User: The target is a ribonuclease from Micrococcaceae.

Target sequence: MTTRTVVHGPDLSVELSLVAERLALASPAGAGDVGRTGRPLLVAGMDEVGRGALAGPVSVGVVVAALPDAGPQPAVRDSKVLSAKRREALVPEILAWGAAAAVGHAEPGEIDRYGISAALALAGRRAWHRVATDLGRIPDALVLDGRDNWLPRSPLQASVGLAPGPGAVHLQVKADATCATVAAASILAKVERDGLMTGLAEAFPDYGWEGNKGYGAAVHRQAILDRGPSPYHRMSWNLGLSRGQESTPVWPQRPEQGREQGLQQGEWTA

Starting minibinder sequence: MLSREEQDRYHAEVEAARRDEAAARRLLDRLLARLEEPDPRLRRQLRGIFRYVVNMVLPEEGRERYAEYERRVIERLQ

Folding the sequences together gives this model.
């Protein structure tokens, strides 16, 4: 017996254990549904990005593997250890590999309305709805990164018309480093959210979003002080504005002339 | 390149679109009409706003109309 410490990238060990567990539960009562030859079990991995940003959405990725025979796995890693170029190159491979994949978002106004935890859950429910629609059914199991099952917190009114959530959720600490479906979901969410932020940076360059992706870098915080917040900022959050946190800043109504000089005193409240 | 006044106008329109799906669709249709602008920098700026509104502001069930446009129009722009 060789005993060797090997540092592995993410694999399907956790996902496959859930397949085995599911088959064991179904065999006594549901042989026709699960025991039908050739029908794979669908295991989803889920991860979030953008939870801590001052601007832009919170986003959740979902990737579904058809198990046990998913085919050759892409070379996924925790999205934070990959370069942006490497993450982007993996997107087509992940999409070809997954039985379904999606990214869901909750925009800053929703974060302000519901709070970050509920908005995160809404983003997750949106991604889940998309994969369920594409598959024609909900996945059989879900692996969720972390220790907190936030997915049930999605606001009821905002969830009308979305596919049913997962029945049971497997929480896995550091799943983006160990579970291939979660690592893939992390990459898709990161690439999509970064693309949305860099696209906005083309139109609205003052906040430095090309580099900071909406996070609270010094250039971003300074631009908020200089320009005031934008519609893409999370207005309920501490943006560093001098008026404390009880007042919601109001940006100007559709200015027909956008005058930088000659404005009367501060109708603009940051 | 968008002027400061144009940036402020788009900010107001995005805010209105959050509260009203019809406003979101009107904004998207105006953006589509401008995605053929001859200036490639302006096209990139308008593409950035368009992508955000389609993906973040428009309800999921309304997005299919614009998703094919996003792919085809953006691919035709320089």
């Amino acid at each position: 017996m060789t005993t060797r410490t090997v540092v592995h990238g993410p694999d399907l060990s956790v996902e496959l254990s859930l397949v085995a567990e599911r088959l064991a539960l179904a065999s006594p009562a549901g042989a026709g549904d699960v025991g039908r030859t050739g029908r794979p079990l669908l295991v989803a991995g889920m991860d979030e990005v953008g939870r801590g940003a001052l601007a832009g959405p919170v986003s959740v990725g979902v990737v579904v593997a058809a198990l046990p025979d998913a085919g050759p796995q892409p070379a996924v890693r925790d999205s934070k250890v990959l370069s942006a170029k490497r993450r982007e190159a993996l997107v087509p491979e992940i999409l070809a590999w997954g039985a379904a994949a999606a990214v869901g978002h909750a925009e800053p106004g929703e974060i302000d309305r519901y709070g970050i935890s509920a908005a995160l859950a809404l983003a997750g429910r949106r991604a889940w709805h998309r994969v369920a629609t594409d598959l024609g059914r909900i996945p059989d199991a879900l692996v969720l990164d972390g220790r907190d099952n936030w997915l049930p917190r999605s606001p009821l009114q905002a969830s009308v018309g979305l596919a049913p959530g997962p029945g049971a959720v497997h929480l896995q600490v550091k799943a983006d480093a160990t579970c291939a479906t979660v690592a893939a979901a992390s990459i898709l969410a990161k690439v999509e959210r970064d693309g949305l932020m860099t696209g906005l940076a083309e139109a609205f360059p003052d906040y430095g979003w090309e580099g900071n992706k909406g996070y609270g870098a010094a250039v971003h915080r300074q631009a908020i002080l200089d320009r005031g917040p934008s519609p893409y900022h999370r207005m309920s959050w501490n943006l560093g504005l001098s008026r404390g946190q009880e007042s919601t800043p109001v940006w100007p109504q559709r200015p027909e002339q956008g005058r930088e000089q000659g404005l009367q005193q501060g109708e603009w409240t940051a | 390149m968008l002027s400061r006044e144009e940036q402020d106008r788009y900010h107001a329109e995005v805010e209105a679109a959050r509260r009203d799906e019809a406003a979101a669709r009107r904004l998207l249709d105006r953006l589509l009409a401008r995605l053929e602008e001859p200036d490639p920098r302006l096209r990139r700026q308008l593409r950035g706003i368009f992508r955000y509104v389609v993906n973040m502001v428009l309800p999921e069930e309304g997005r299919e109309r614009y998703a094919e446009y996003e792919r085809r129009v953006i691919e035709r722009l320089q």

All structures and binding effects discussed here are computed, not measured.

What does G48I do as the first step?

Model: The modelled interface deteriorates sharply. Gly48, in the binder's third helix, lies just against the target's Gly199 and Leu200, and with isoleucine there the binder has no reliable placement. Glycine probably lets the two helices approach closely, leaving no room for a branched side chain. The starting design remains the parent, the design that the next substitution is made in.

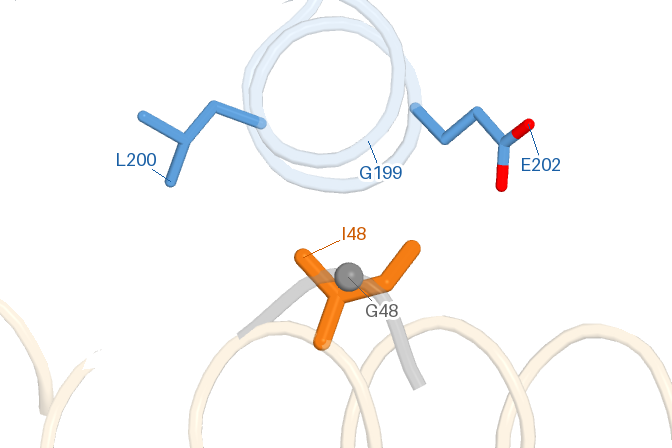
G48I is shown near target Gly199, Leu200 and Glu202, with the old side chain gray, the new one orange and target residues blue. These views use one predicted model apiece and draw its polar contacts as dashes; a bond that most other predictions lack is treated as absent in the text.

User: What about A12E, in the first helix?

Model: Predicted binding is essentially unchanged. Ala12 only grazes the target's Pro252, and glutamate finds no lasting partner, which suggests that this position contributes little. Binder Met56 picks up a contact with target Glu107, but the substitution is not kept.

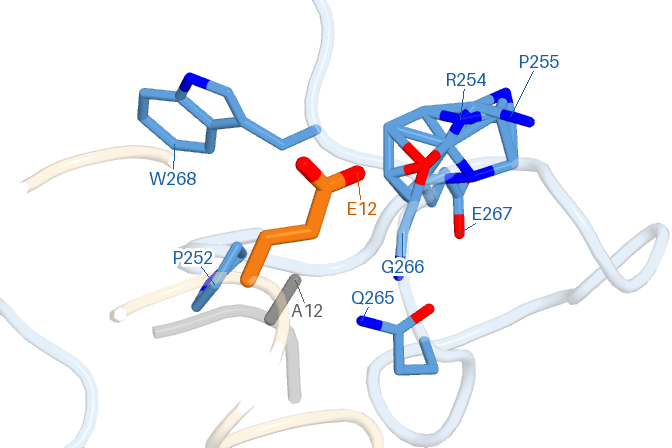
A12E is shown with target residues including Pro252, Arg254 and Trp268.

User: How does D8N fare, one turn earlier?

Model: It comes out behind in the prediction. Asp8 sits at the edge of the target's Arg227, whereas asparagine rests against target Pro252. Removing a negative charge near arginine may cost some attraction, though so marginal a contact makes that uncertain. Asp8 stays.

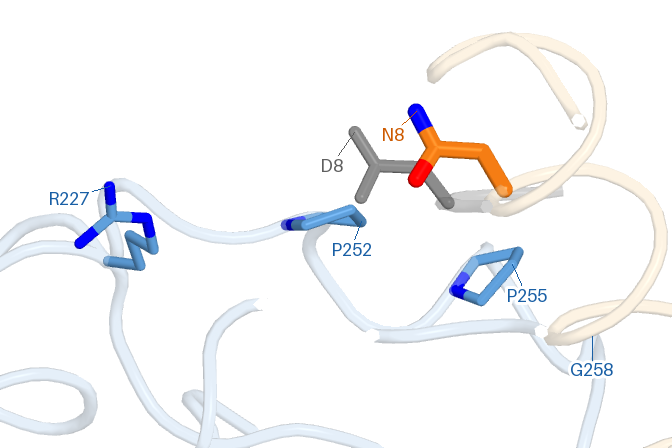
D8N is shown with target Arg227, Pro252, Pro255 and Gly258.

User: What happens when E15R reverses a charge on that helix?

Model: The modelled interface improves. Glu15 lies against the target's Trp251, while arginine settles on target Pro231, which binder Val14 now reaches too. Arginine's long hydrocarbon stem can cover a proline ring, so the gain may come from closer packing around this loop. Arg15 is carried forward in the new parent.

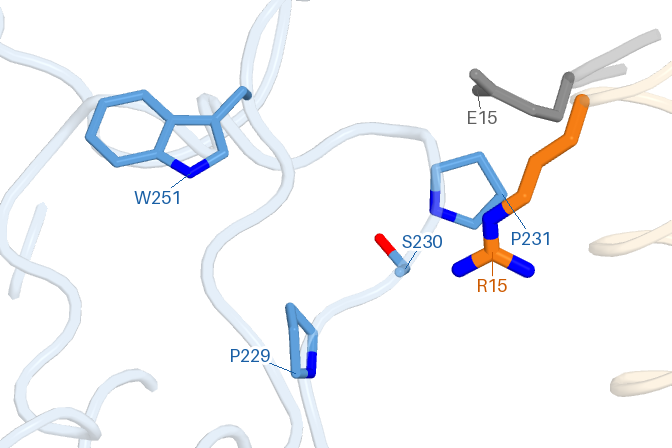
E15R is shown with target Pro229, Ser230, Pro231 and Trp251.

User: And Y52F, in the third helix?

Model: Predicted binding is reduced, so Tyr52 stays. Both rings meet the target's Leu200 and Tyr232. Phenylalanine adds target Pro108, and binder Arg18 gains target Gly109, so the contacts do not explain the loss. Tyrosine's hydroxyl may suit the surroundings, but no hydrogen bond is evident.

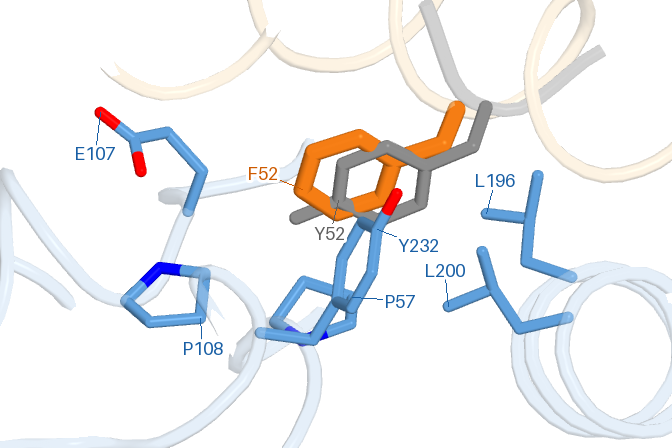
Y52F is shown with target residues including Pro108, Leu200 and Tyr232.

User: What does M56Y do, a turn further along?

Model: It falls far behind in the prediction and is dropped. Met56 fits among the target's Pro57, His105, Glu107 and Leu196, but with tyrosine no convincing arrangement of the complex emerges. Flexible methionine can presumably follow this uneven surface where a broad, rigid ring cannot.

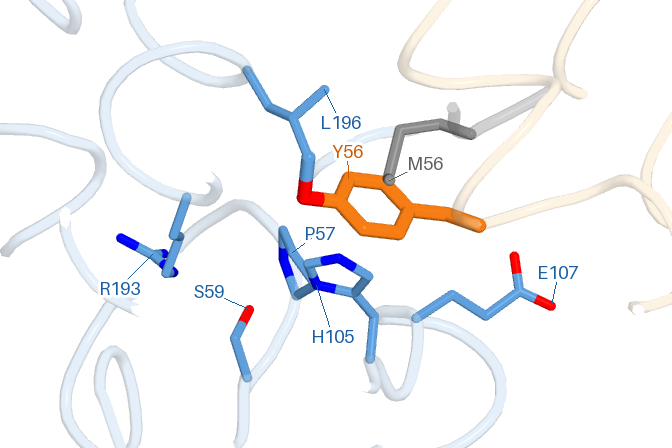
M56Y is shown with target residues including Pro57, His105, Glu107 and Leu196.

User: How about the neighboring substitution, V57F?

Model: Predicted binding is improved. Valine makes no consistent contact, while phenylalanine reaches the target's Glu107. Binder Arg18 also gains target Gly109, although binder Met56 loses target Leu196. The larger side chain seems to span a gap, perhaps lying along the nonpolar part of the glutamate. Phe57 joins Arg15 in the parent.

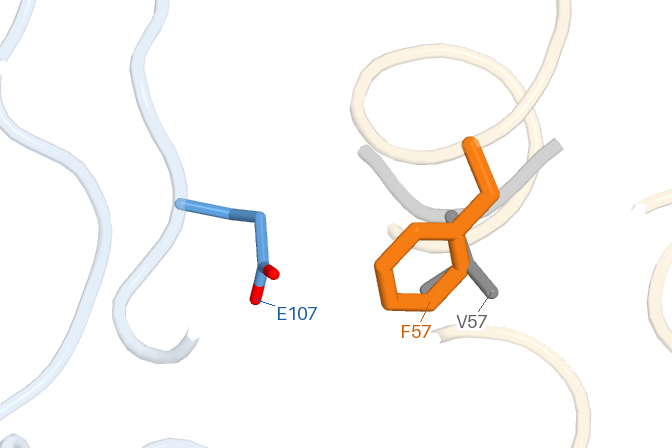
V57F is shown with target Glu107.

User: Back in the first helix, what comes of V14E?

Model: The modelled interface deteriorates badly. Val14 nestles against the target's Pro231 and Tyr232. Glutamate still touches Tyr232 and hydrogen-bonds to it, but gives up Pro231, and the binder shifts. Its Arg4 and Gln7 lose contact with target Arg227, and its Arg18 comes near the similarly charged target Arg126, while its Tyr52 gains target Leu196. One hydrogen bond probably cannot repay the cost of putting a charge into a nonpolar patch. Val14 is retained.

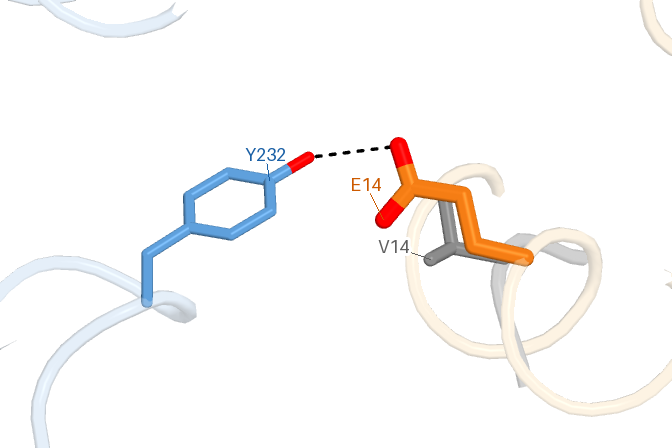
V14E is shown with target Tyr232, the old binder laid onto the new pose.

User: What does Y52F do in the current parent?

Model: This time it comes out about level in the prediction. Either ring contacts the target's Leu200 and Tyr232, suggesting that the ring does most of the packing. Removing the hydroxyl brings no advantage, and the parent keeps tyrosine.

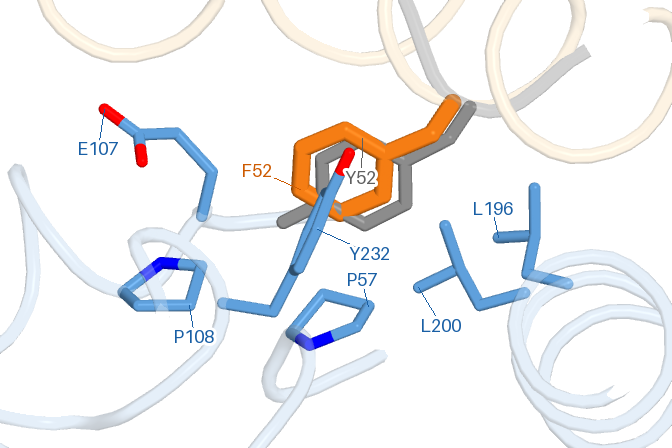
Y52F is shown with target residues including Leu196, Leu200 and Tyr232.

User: What is the effect of I49M, in the third helix?

Model: Predicted binding is reduced. Methionine meets the target's Ala203 and Phe204 just as isoleucine does. Elsewhere, however, binder Arg4 stops packing against target Arg227, binder Gln7 loses its hydrogen bond to that residue, and binder Arg51 loses one to the backbone of target Gly195. The stiffer, branched isoleucine may hold the helices in a better position, and it stays.

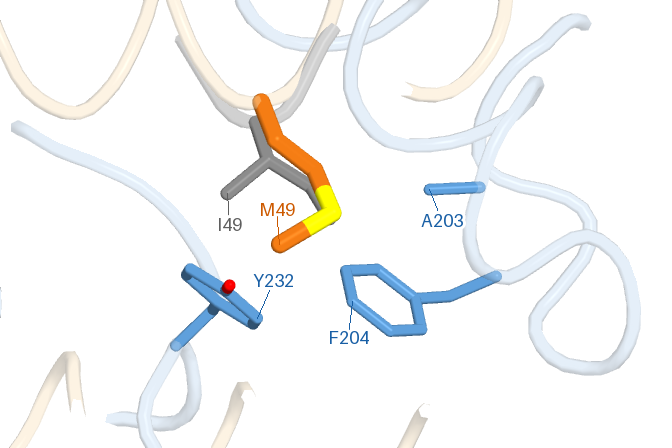
I49M is shown with target Ala203, Phe204 and Tyr232, the old binder superimposed on the new pose.

User: And N55W, on the same helix?

Model: The modelled interface is about as good as before. In this parent Asn55 only brushes the target's His105, Glu192 and Leu196. Tryptophan makes fuller contact with the latter two, but binder Arg51 loses its hydrogen bond to the backbone of target Gly195. The gain and loss may cancel, and the substitution is not adopted.

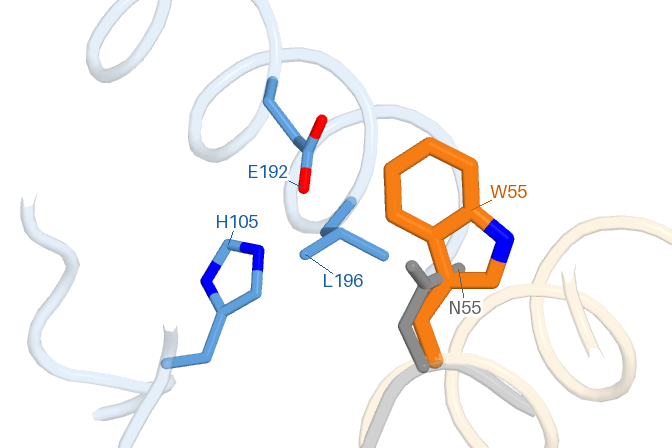
N55W is shown with target His105, Glu192 and Leu196.

User: What does M1T do at the binder's amino terminus?

Model: It comes out ahead in the prediction. Met1 skims the target's Pro205, and threonine has no stable partner. Binder Arg51 also loses its packing with target Gly195 and Leu196, along with the backbone hydrogen bond, so the contacts leave the improvement unexplained. Thr1 enters the parent alongside Arg15 and Phe57.

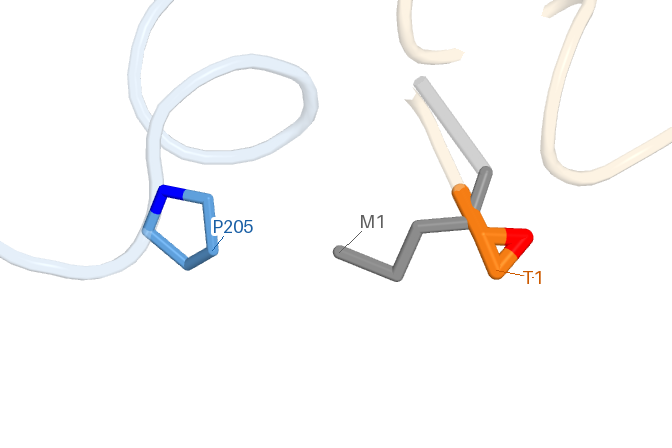
M1T is shown with target Pro205.

User: How does E60D turn out, in the fourth helix?

Model: The modelled interface deteriorates. Glu60 forms a salt bridge with the target's Arg130, while aspartate makes no lasting contact. It has the same charge but is one carbon shorter, probably too short to reach. Binder Asn55 also loses target Leu196, while binder Arg51 returns to target Gly195 and Leu196. Glu60 is kept.

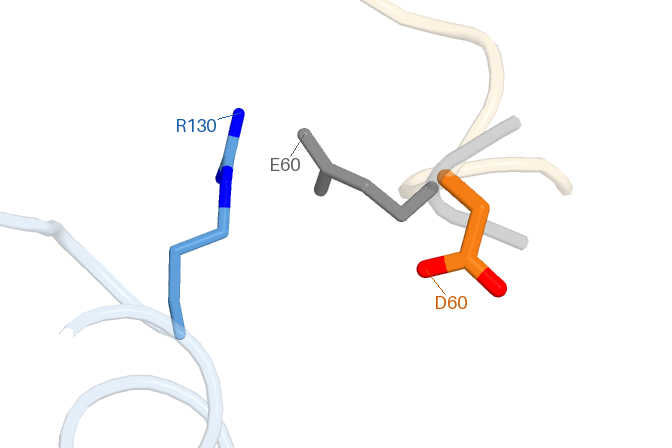
E60D is shown with target Arg130.

User: What about L2K, in the opening loop?

Model: Predicted binding is greatly reduced. Leu2 rests on the target's Ala203, whereas lysine finds no settled contact. Leucine likely shields a small hydrophobic patch that a charged side chain abandons for water. Binder Arg51 again regains target Gly195 and Leu196 without making up the difference, and Leu2 remains.

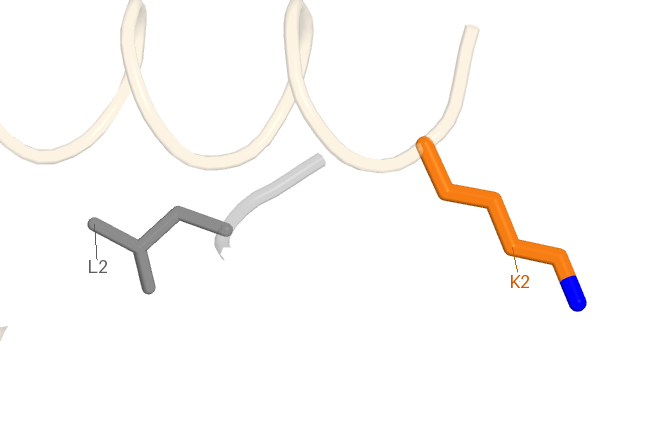
L2K is shown with the old binder laid onto the new pose and no target residue near enough to draw.

User: What happens with Q45A, in the third helix?

Model: This step comes out behind in the prediction. Alanine still touches the target's Glu202 and Ala203 but cannot make glutamine's hydrogen bond to the Glu202 backbone. Binder Gln7 also loses its bond to the backbone of target Ala203. Those bonds appear to outweigh the packing gained by binder Arg51 on target Gly195 and Leu196, and by binder Arg63 on target Arg130. Gln45 stays.

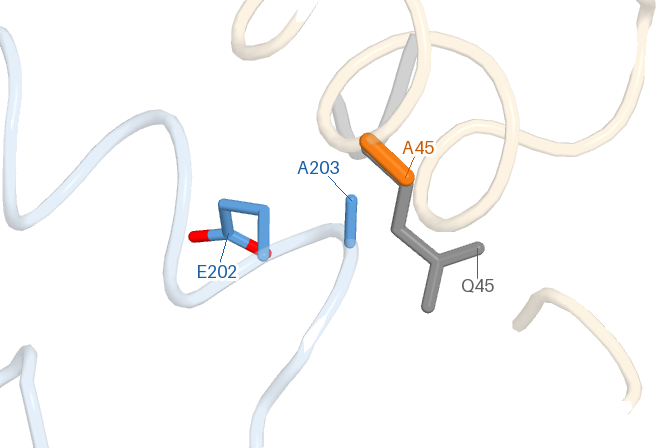
Q45A is shown with target Glu202 and Ala203.

User: And Y52F, now that the parent carries Thr1?

Model: Predicted binding is reduced, and tyrosine is kept. The ring still meets the target's Leu200 and Tyr232, while binder Asn55 loses target Leu196 and binder Arg51 gains target Gly195 and Leu196. Across three parents, phenylalanine is behind twice and level once. Any benefit of the hydroxyl seems to depend on context, and its source is unclear.

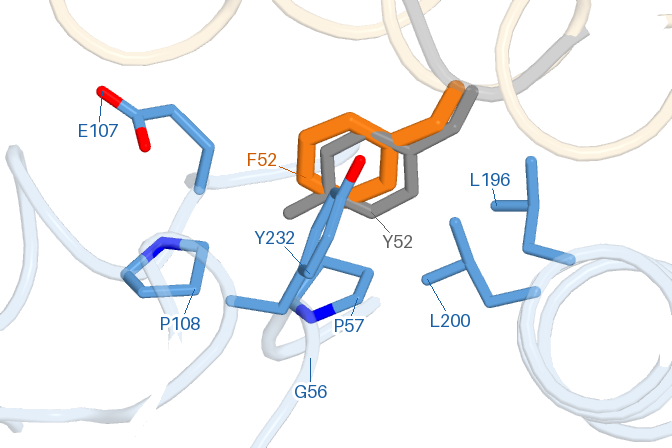
Y52F is shown with target residues including Pro57, Leu196, Leu200 and Tyr232.

User: Which design is best overall?

Model: The one combining M1T, E15R and V57F. It comes out far ahead of the starting design in the prediction, and its interface is modelled with confidence.

Its sequence is: TLSREEQDRYHAEVRAARRDEAAARRLLDRLLARLEEPDPRLRRQLRGIFRYVVNMFLPEEGRERYAEYERRVIERLQ

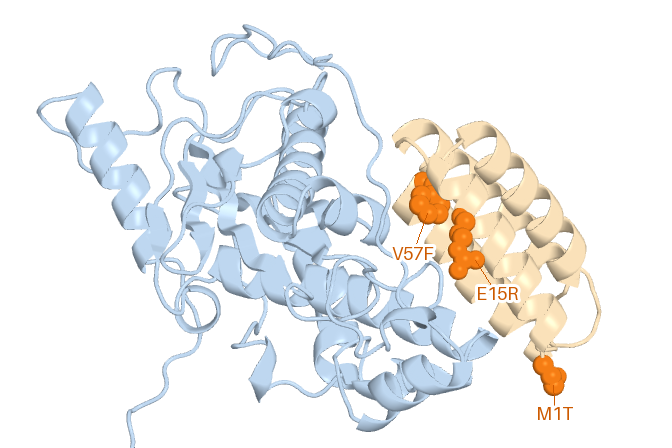
The final complex is shown with the target pale blue, the binder pale orange and the side chains changed by M1T, E15R and V57F as orange spheres.

User: What does this target want from a binder?

Model: The predictions favor closely fitted nonpolar packing on the target helix carrying Leu196, Leu200 and Ala203, and on the target's loop residues Phe204, Pro231 and Tyr232. The binder's third helix supplies tiny Gly48, branched Ile49, aromatic Tyr52 and flexible Met56, with Phe57 extending to target Glu107. Nearer the binder's amino terminus, hydrophobic Leu2 and Val14 are favored, His11 lies against target Phe204 and Pro231, and the long Arg15 also covers Pro231. Threonine is preferred to methionine at position 1, for no evident reason.

Around this core, the predictions favor polar side chains long enough to reach their partners. Binder Gln45 and Gln7 hydrogen-bond to the target backbone, and binder Glu60 pairs with target Arg130. Binder Arg18 and Arg44 form salt bridges with target Glu107 and Glu202 respectively, though no step tests them directly.

The predictions weigh most heavily against bulk at binder position 48, a rigid ring at 56, and charge at 2 or 14, each judged from a single substitution. They also disfavor shortening Gln45 or Glu60, neutralizing Asp8, putting methionine at 49 and, less consistently, removing the Tyr52 hydroxyl. Added contacts alone are a poor guide to predicted binding, especially when they come at the expense of existing hydrogen bonds or salt bridges.